The target is a putative transcriptional regulator from Sulfolobaceae, or possibly one domain of it.

Target sequence: MLYKLDEVIENKGWDTRKKILELLQSKEMTAYEISKILELNYSTVKYHLELLERVGLVTVKKDKRNRYLYKANNNIKILNLIDK

Starting nanobody, numbered sequentially along the chain: EVQLVESGGGVVQPGGSLRLSCAASGFTFDTNSMYWYRQAAGIERELIADISATGSPLYVDSVKGRFTISRDNSENTMYLQMNSLRAEDTGLYYCAKLRDGALGLPLLSDNYAYWGQGTLVTVSS

Predicted structure:
């Protein structure tokens, strides 16, 4: 079965995904920027971002340079996921 | 208006191959995850594969190794290459996208996703 929202929130790796979401609350970022701030491998950050995107917790857009910028979904506050 | 149009379905023998296409319009394709579902007669739709906005695929175990999802962002089209087809793969195949702001994986309800009309795949000897 592909991931459900609660499997992304309640499973292994949530501590890392929470840190990513907390960063994205303040600023849209590329996966590279997130990897530098969190001191994680780029492939690890991409993995977590893709899980978050699949369940709608992050969204992505392209900037003027065609880079993928990630942002936290505006509805994430309703779920109280970050302030713990 | 969001439109998703599936094509490429047909009748094949077990072990055969088909390639499905999903032509998308009405939204920014290359920033959206896309999903393939299928529905056998008398059963609810099941998610079988998805592909992230950046091109990373995921599969359910029953199709892993046999199906390949891909996307061509320049053509606003998603594909499903289906190899080693089995009788249990018979069904209507739908592509889907989450509605803006929706949370969770695409659900079986129209409230969370846009759906195409489906393309029929029949695997029979």
């Amino acid at each position: 079965m592909l991931y459900k929202l609660d499997e992304v929130i309640e499973n292994k790796g949530w501590d890392t995904r929470k840190k990513i979401l907390e960063l994205l609350q303040s600023k849209e970022m590329t996966a590279y920027e997130i990897s530098k701030i969190l001191e994680l491998n780029y492939s690890t950050v991409k993995y977590h971002l893709e899980l978050l995107e699949r369940v709608g917790l992050v969204t992505v857009k392209k900037d003027k340079r065609n880079r993928y910028l990630y942002k936290a979904n505006n509805n994430i506050k309703i779920l109280n996921l970050i302030d713990k | 208006e969001v439109q998703l149009v599936e094509s490429g379905g047909g009748v094949v023998q077990p072990g055969g191959s088909l390639r499905l296409s999903c032509a998308a319009s009405g939204f920014t394709f290359d920033t959206n995850s896309m999903y393939w579902y299928r529905q056998a007669a008398g059963i609810e739709r099941e998610l079988i594969a998805d592909i992230s906005a950046t091109g990373s695929p995921l599969y359910v175990d029953s199709v892993k190794g046999r199906f390949t999802i891909s996307r061509d962002n320049s053509e606003n089209t998603m594909y499903l290459q289906m190899n080693s087809l089995r009788a249990e793969d018979t069904g209507l195949y739908y592509c889907a996208k989450l509605r803006d702001g929706a949370l969770g994986l695409p659900l079986l309800s129209d409230n969370y996703a846009y759906w195409g009309q489906g393309t029929l795949v029949t695997v029979s000897s």

Every structure and binding outcome here comes from computed predictions, not from measurements.

## Step 1: P106E

In the P106E variant, which puts glutamate in the binder's CDR3 loop, predicted recognition of the target is essentially intact. Pro106 has no consistent target contact, and Glu106 cannot be placed reliably, so there are no new contacts to interpret. The proline seems to contribute little to the interface. The starting design remains the best design so far.

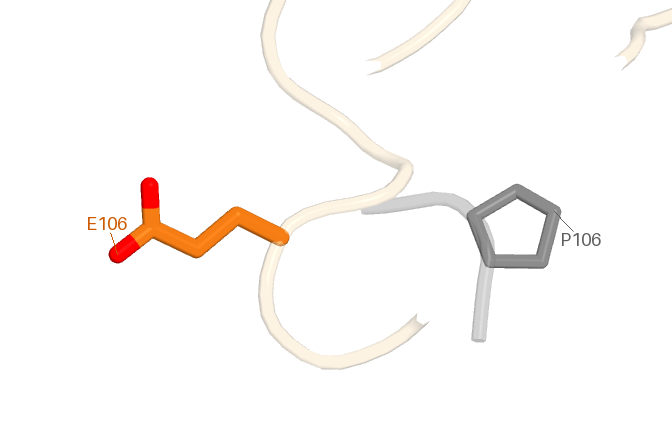
P106E overlaid on the earlier pose, with the old side chain gray and the new one orange; target residues, blue in the close-ups, are too distant to appear here. Each close-up shows one of several predicted models, with close polar atoms joined by dashes; some don't hold up in repeat predictions, and the text doesn't count them.

## Step 2: T31P

With T31P in CDR1, predicted affinity stays about level with the best design so far. Thr31 rests against the target's Val60 and Lys61. Proline keeps both contacts and also reaches target Tyr68, while the binder's Ala53 settles against target Glu53. The added contacts bring no clear benefit, and Thr31 stays.

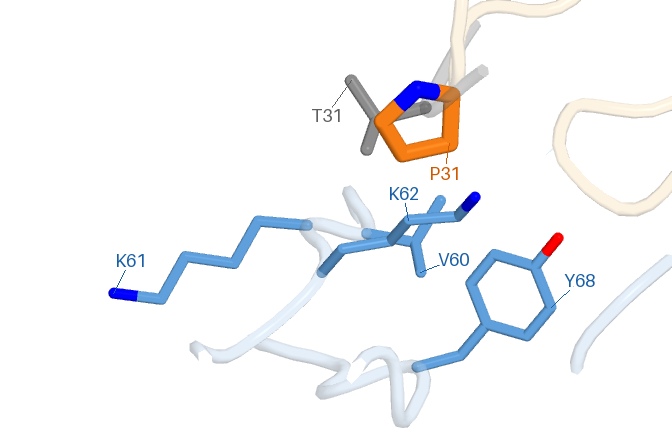
T31P beside target residues Val60, Lys61, Lys62 and Tyr68.

## Step 3: G104M

The G104M variant, changed in CDR3, is predicted to be a stronger binder than the best design so far. Gly104 offers only a backbone hydrogen bond to the backbone of target Val55. Methionine keeps it, adds a similar bond to target Leu5, and lies against target Lys4 and Val55. The binder's Leu103 also gains contact with Leu5, although its Asp30 and Leu58 lose their packing against target Lys62 and Leu2, respectively.

Glycine is very flexible and has no side chain to bury, so methionine may both steady the loop and cover more of the target. G104M is carried forward.

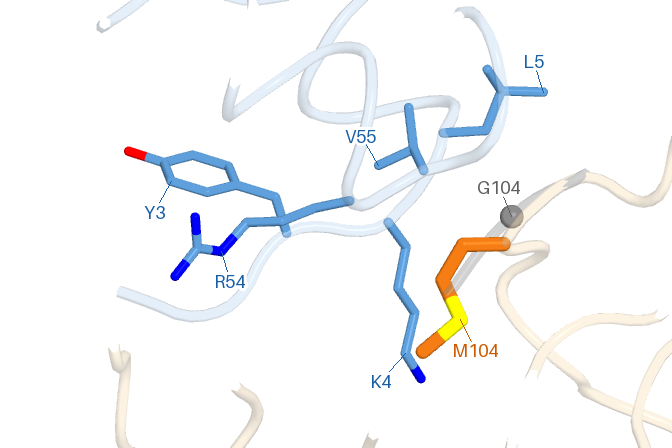
G104M with target residues Tyr3, Lys4, Leu5, Arg54 and Val55.

## Step 4: A53D

In the A53D variant, altered in CDR2, predicted recognition is far poorer than for the best design so far. The backbone of Ala53 hydrogen-bonds to the target's Glu53 and Tyr68. The position of Asp53 is too uncertain to describe, but a plausible cause is that it brings a larger, negatively charged group up against the negative Glu53. Alanine stays.

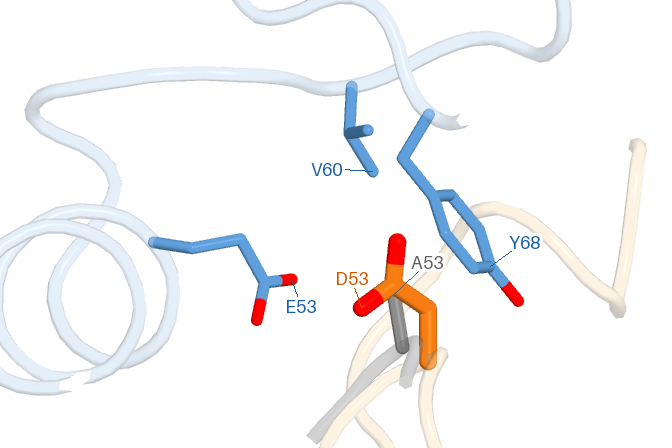
A53D overlaid on the earlier pose, near target Glu53, Val60 and Tyr68.

## Step 5: S52R

With S52R, also in CDR2, predicted affinity falls sharply from the best design so far. Ser52 only grazes Glu50, Glu53 and Arg54 on a target helix, and the arginine has no dependable modelled placement. The nearby glutamates might seem to invite a positive charge, but arginine is probably too long for the space and may also be repelled by Arg54. The swap is dropped.

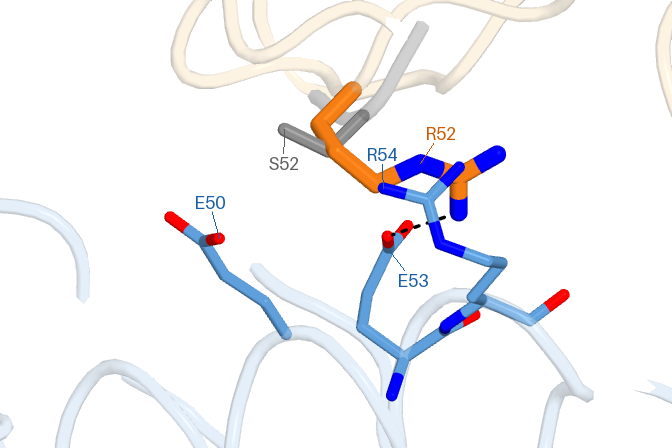
S52R beside target Glu50, Glu53 and Arg54.

## Step 6: A102L

The A102L variant, changed in CDR3, is expected to bind more weakly than the best design so far. Alanine and leucine both make only marginal contact with the target's Val55, Gly56 and Asn73, so the extra bulk finds nothing to fill. The binder's Pro106 gains a contact with target Asp6. These contacts do not explain the decline, and Ala102 stays.

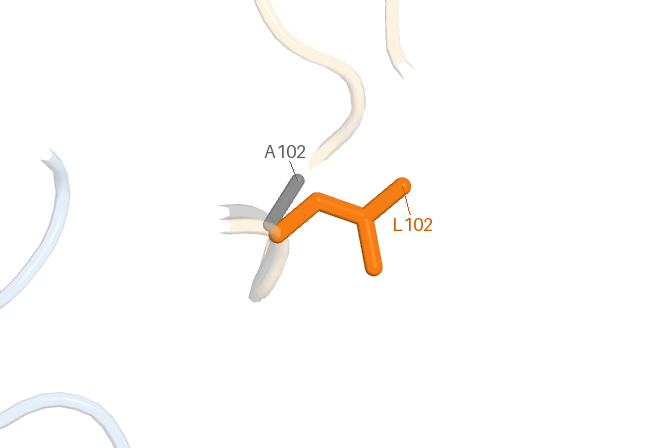
A102L, with no target residue near enough to be drawn.

## Step 7: S33V

In the S33V variant, altered in CDR1, predicted recognition is better than for the best design so far. Ser33 hydrogen-bonds to target Glu53 through its side chain and backbone. Valine instead nestles against target Glu53 and Arg54. Elsewhere, the binder's Ser52 gains packing against target Glu50, its Thr54 hydrogen-bonds to target Lys46, and its Gly101 backbone bonds to target Asn75.

Glutamate and arginine carry their charges on hydrocarbon stems, and a small nonpolar side chain may suit those stems better than serine does. S33V is kept alongside G104M.

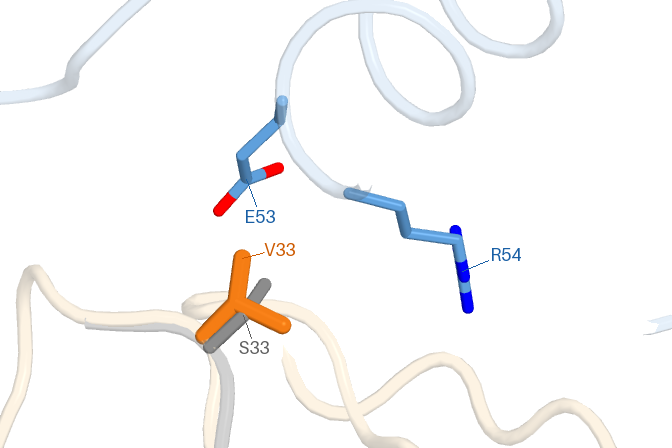
S33V with target Glu53 and Arg54.

## Step 8: D30Y

With D30Y in CDR1, predicted affinity is diminished relative to the best design so far. Asp30 forms a salt bridge with Lys62 on a target strand. Tyrosine leans on that lysine but cannot pair with its charge, which is probably a poor trade. The binder also loses Ser52's packing against target Glu50 and Thr54's hydrogen bond to target Lys46. Asp30 stays.

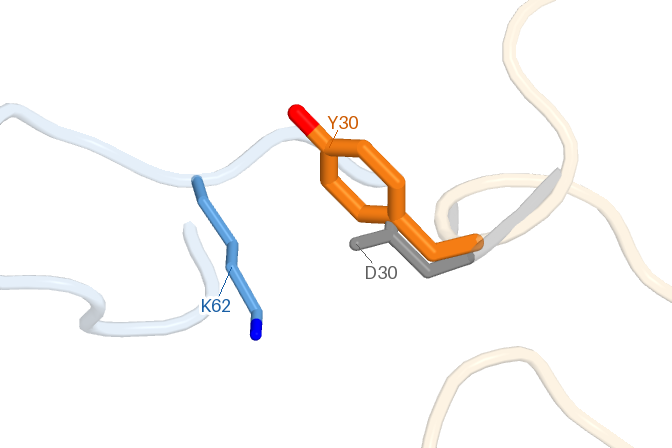
D30Y beside target Lys62.

## Step 9: D50E

The D50E variant, changed in CDR2, is predicted to be a far weaker binder than the best design so far. Like Asp50, Glu50 touches the target's Leu2 and Arg54 and forms a salt bridge with the arginine. The losses appear elsewhere, in the hydrogen bonds from binder Thr54 to target Lys46 and from binder Gly101 to target Asn75.

The local contacts do not explain so large a drop. Fitting in the extra methylene group may nudge the rest of the interface out of place. Asp50 stays.

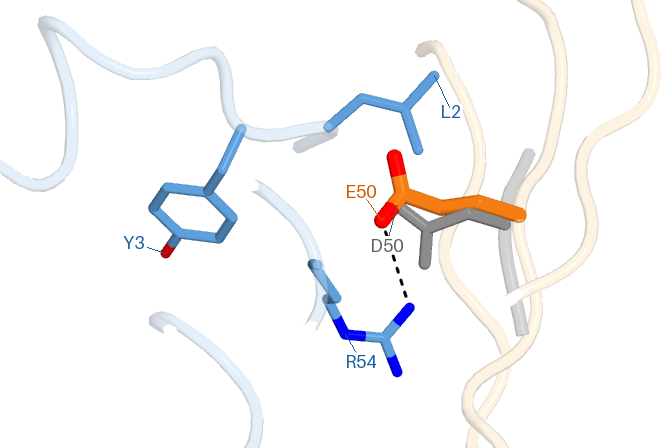
D50E with target Leu2, Tyr3 and Arg54.

## Step 10: D30W

In the D30W variant, back in CDR1, predicted recognition is poorer than for the best design so far. Tryptophan spreads over the target's Lys61, Lys62 and Tyr68 but gives up the salt bridge to Lys62. The binder's Thr31, Ser52 and Thr54 also lose their respective contacts with target Lys61, Glu50 and Lys46. Both aromatic swaps suggest that a compact negative charge is worth more here than a broad ring, and Asp30 is retained.

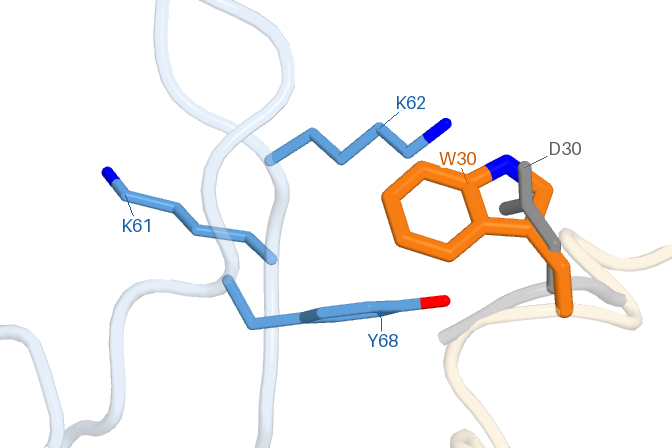
D30W beside target Lys61, Lys62 and Tyr68.

## Step 11: L103V

With L103V in CDR3, the predicted affinity of the best design so far is roughly retained. Leu103 sits against the target's Leu5, Gly56, Leu57 and Leu79, whereas the shorter valine touches target Gly56 and Ile78. This largely nonpolar patch seems to accept either branched side chain. With no clear gain, Leu103 stays.

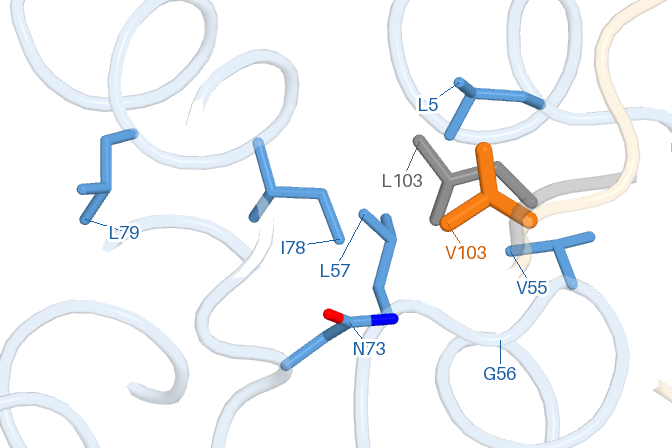
L103V among target residues including Leu5, Gly56, Leu57, Ile78 and Leu79.

## Step 12: S52T

The S52T variant, changed in CDR2, is predicted to bind more strongly than the best design so far. Ser52 rests against target Glu50 alone, while threonine also reaches target Glu53 and Arg54. The binder's Ser56 gains a hydrogen bond to Arg54, and its Thr54 loses one to Glu50.

Threonine adds just a methyl group, which may fill a gap against the helix that is too small for arginine. S52T joins S33V and G104M.

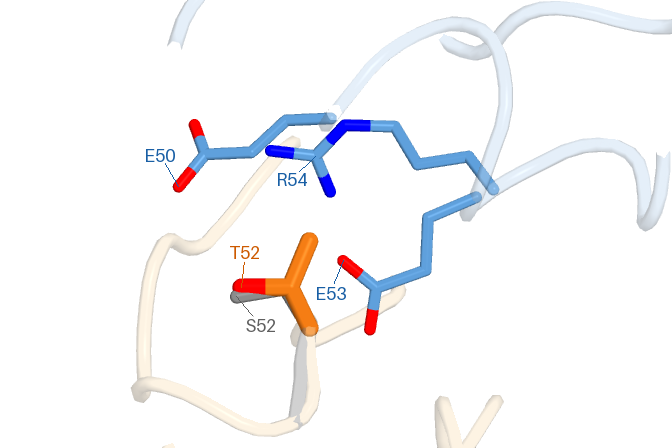
S52T with target Glu50, Glu53 and Arg54.

## Step 13: T54I

In the T54I variant, also in CDR2, predicted recognition is about the same as for the best design so far. Isoleucine keeps threonine's contact with target Tyr68 but has no hydroxyl to bond with target Lys46. Hydrogen bonds from binder Ser56 to target Arg54, and between the backbones of binder Tyr59 and target Met1, also disappear. These bonds may matter little, or the larger nonpolar group may offset their loss. Thr54 stays.

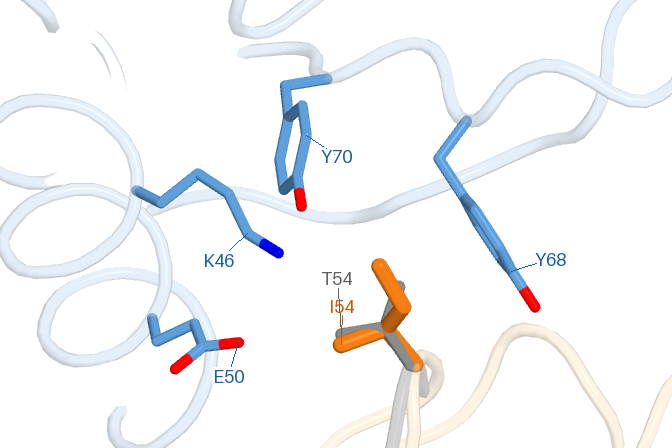
T54I near target Lys46, Glu50, Tyr68 and Tyr70.

## Step 14: M104G

With M104G, which returns glycine to this CDR3 position, predicted affinity drops below the best design so far. Met104 lies against target Val55 and makes backbone hydrogen bonds to it and to target Leu5. Glycine merely brushes those residues and target Gly56. The binder also loses Val33's packing against target Arg54 and Tyr59's backbone bond to target Met1. This agrees with step 3 and suggests that methionine still contributes after the later swaps, so it stays.

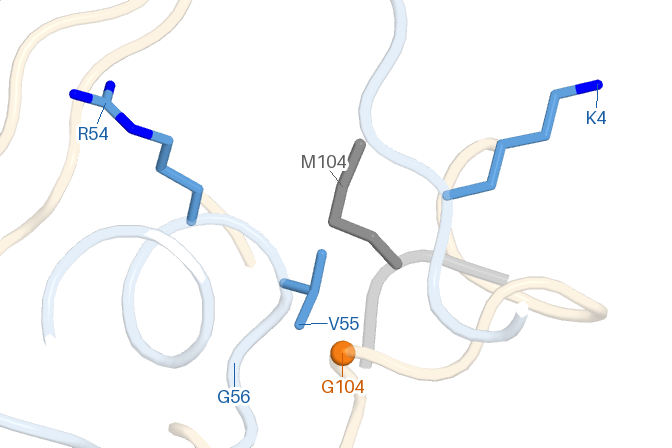
M104G with target Lys4, Arg54, Val55 and Gly56.

## Step 15: L58F

The L58F variant, changed in CDR2, is predicted to be a weaker binder than the best design so far. Leu58 fits among the target's Met1, Leu2, Tyr3 and Arg54, while phenylalanine keeps only Tyr3 and Arg54. The binder's Ser56 gains packing against target Glu50, but its Val33 loses Arg54 and its Tyr59 loses the backbone bond to Met1. A flat, rigid ring probably fits the target's N-terminus less well. Leu58 stays.

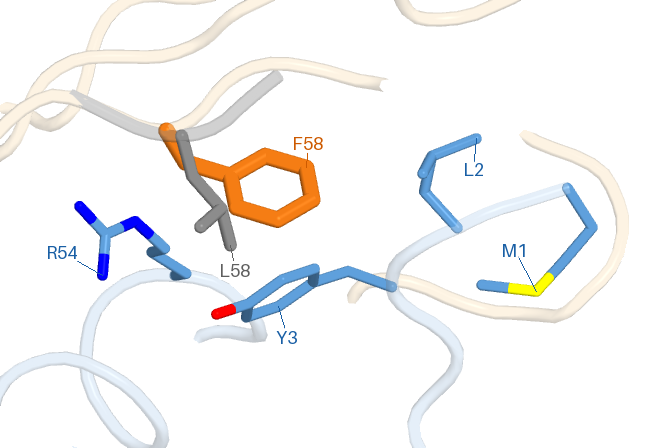
L58F beside target Met1, Leu2, Tyr3 and Arg54.

## Step 16: T52E

In the T52E variant, again in CDR2, predicted recognition is far poorer than for the best design so far. Thr52 tucks against the target's Glu50, Glu53 and Arg54, while the glutamate that replaces it cannot be located with confidence. Charge repulsion may contribute, but positive arginine also fares very poorly here, so excess length is the simpler inference. Thr52 stays.

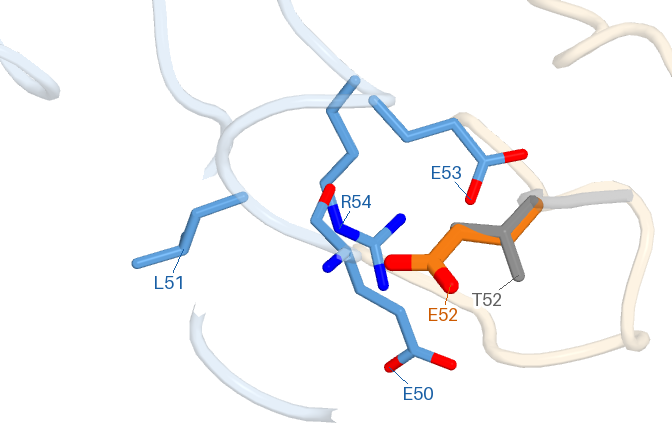
T52E overlaid on the earlier pose, near target Glu50, Leu51, Glu53 and Arg54.

## What this target wants from a binder

The best design overall carries S33V, S52T and G104M. It is predicted to bind far better than the start, and its interface is modelled with confidence.

Final sequence: EVQLVESGGGVVQPGGSLRLSCAASGFTFDTNVMYWYRQAAGIERELIADITATGSPLYVDSVKGRFTISRDNSENTMYLQMNSLRAEDTGLYYCAKLRDGALMLPLLSDNYAYWGQGTLVTVSS

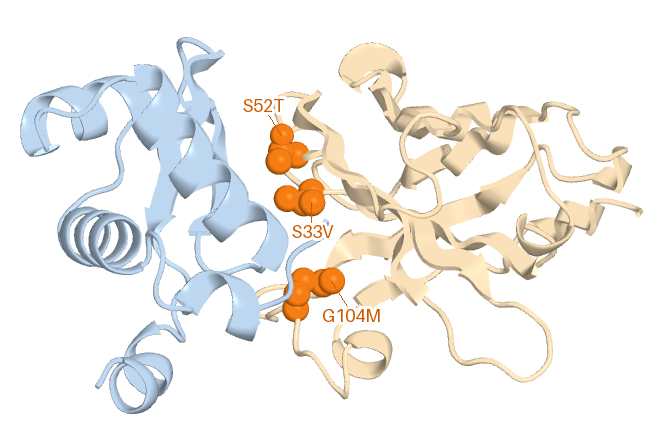
The final complex, with the target pale blue, the binder pale orange and the side chains that differ from the start as orange spheres.

Against the target helix bearing Glu50, Glu53 and Arg54, the predictions favor compact binder side chains: valine at 33, threonine at 52 and alanine at 53. They also favor aspartate at binder positions 50 and 30, forming salt bridges with target Arg54 and Lys62, respectively.

Around the target's N-terminus and its Val55 to Leu57 stretch, the predicted preference is for nonpolar side chains. That means leucine at binder position 58, methionine at 104 with its backbone hydrogen bonds, and leucine or valine at 103. Binder positions 31, 54 and 106 each tolerate the one alternative tried.

The predictions argue most strongly against long charged residues at binder position 52, aspartate at 53 and even the modest lengthening to glutamate at 50. They also disfavor aromatic rings at 30 and 58, leucine at 102 and glycine at 104.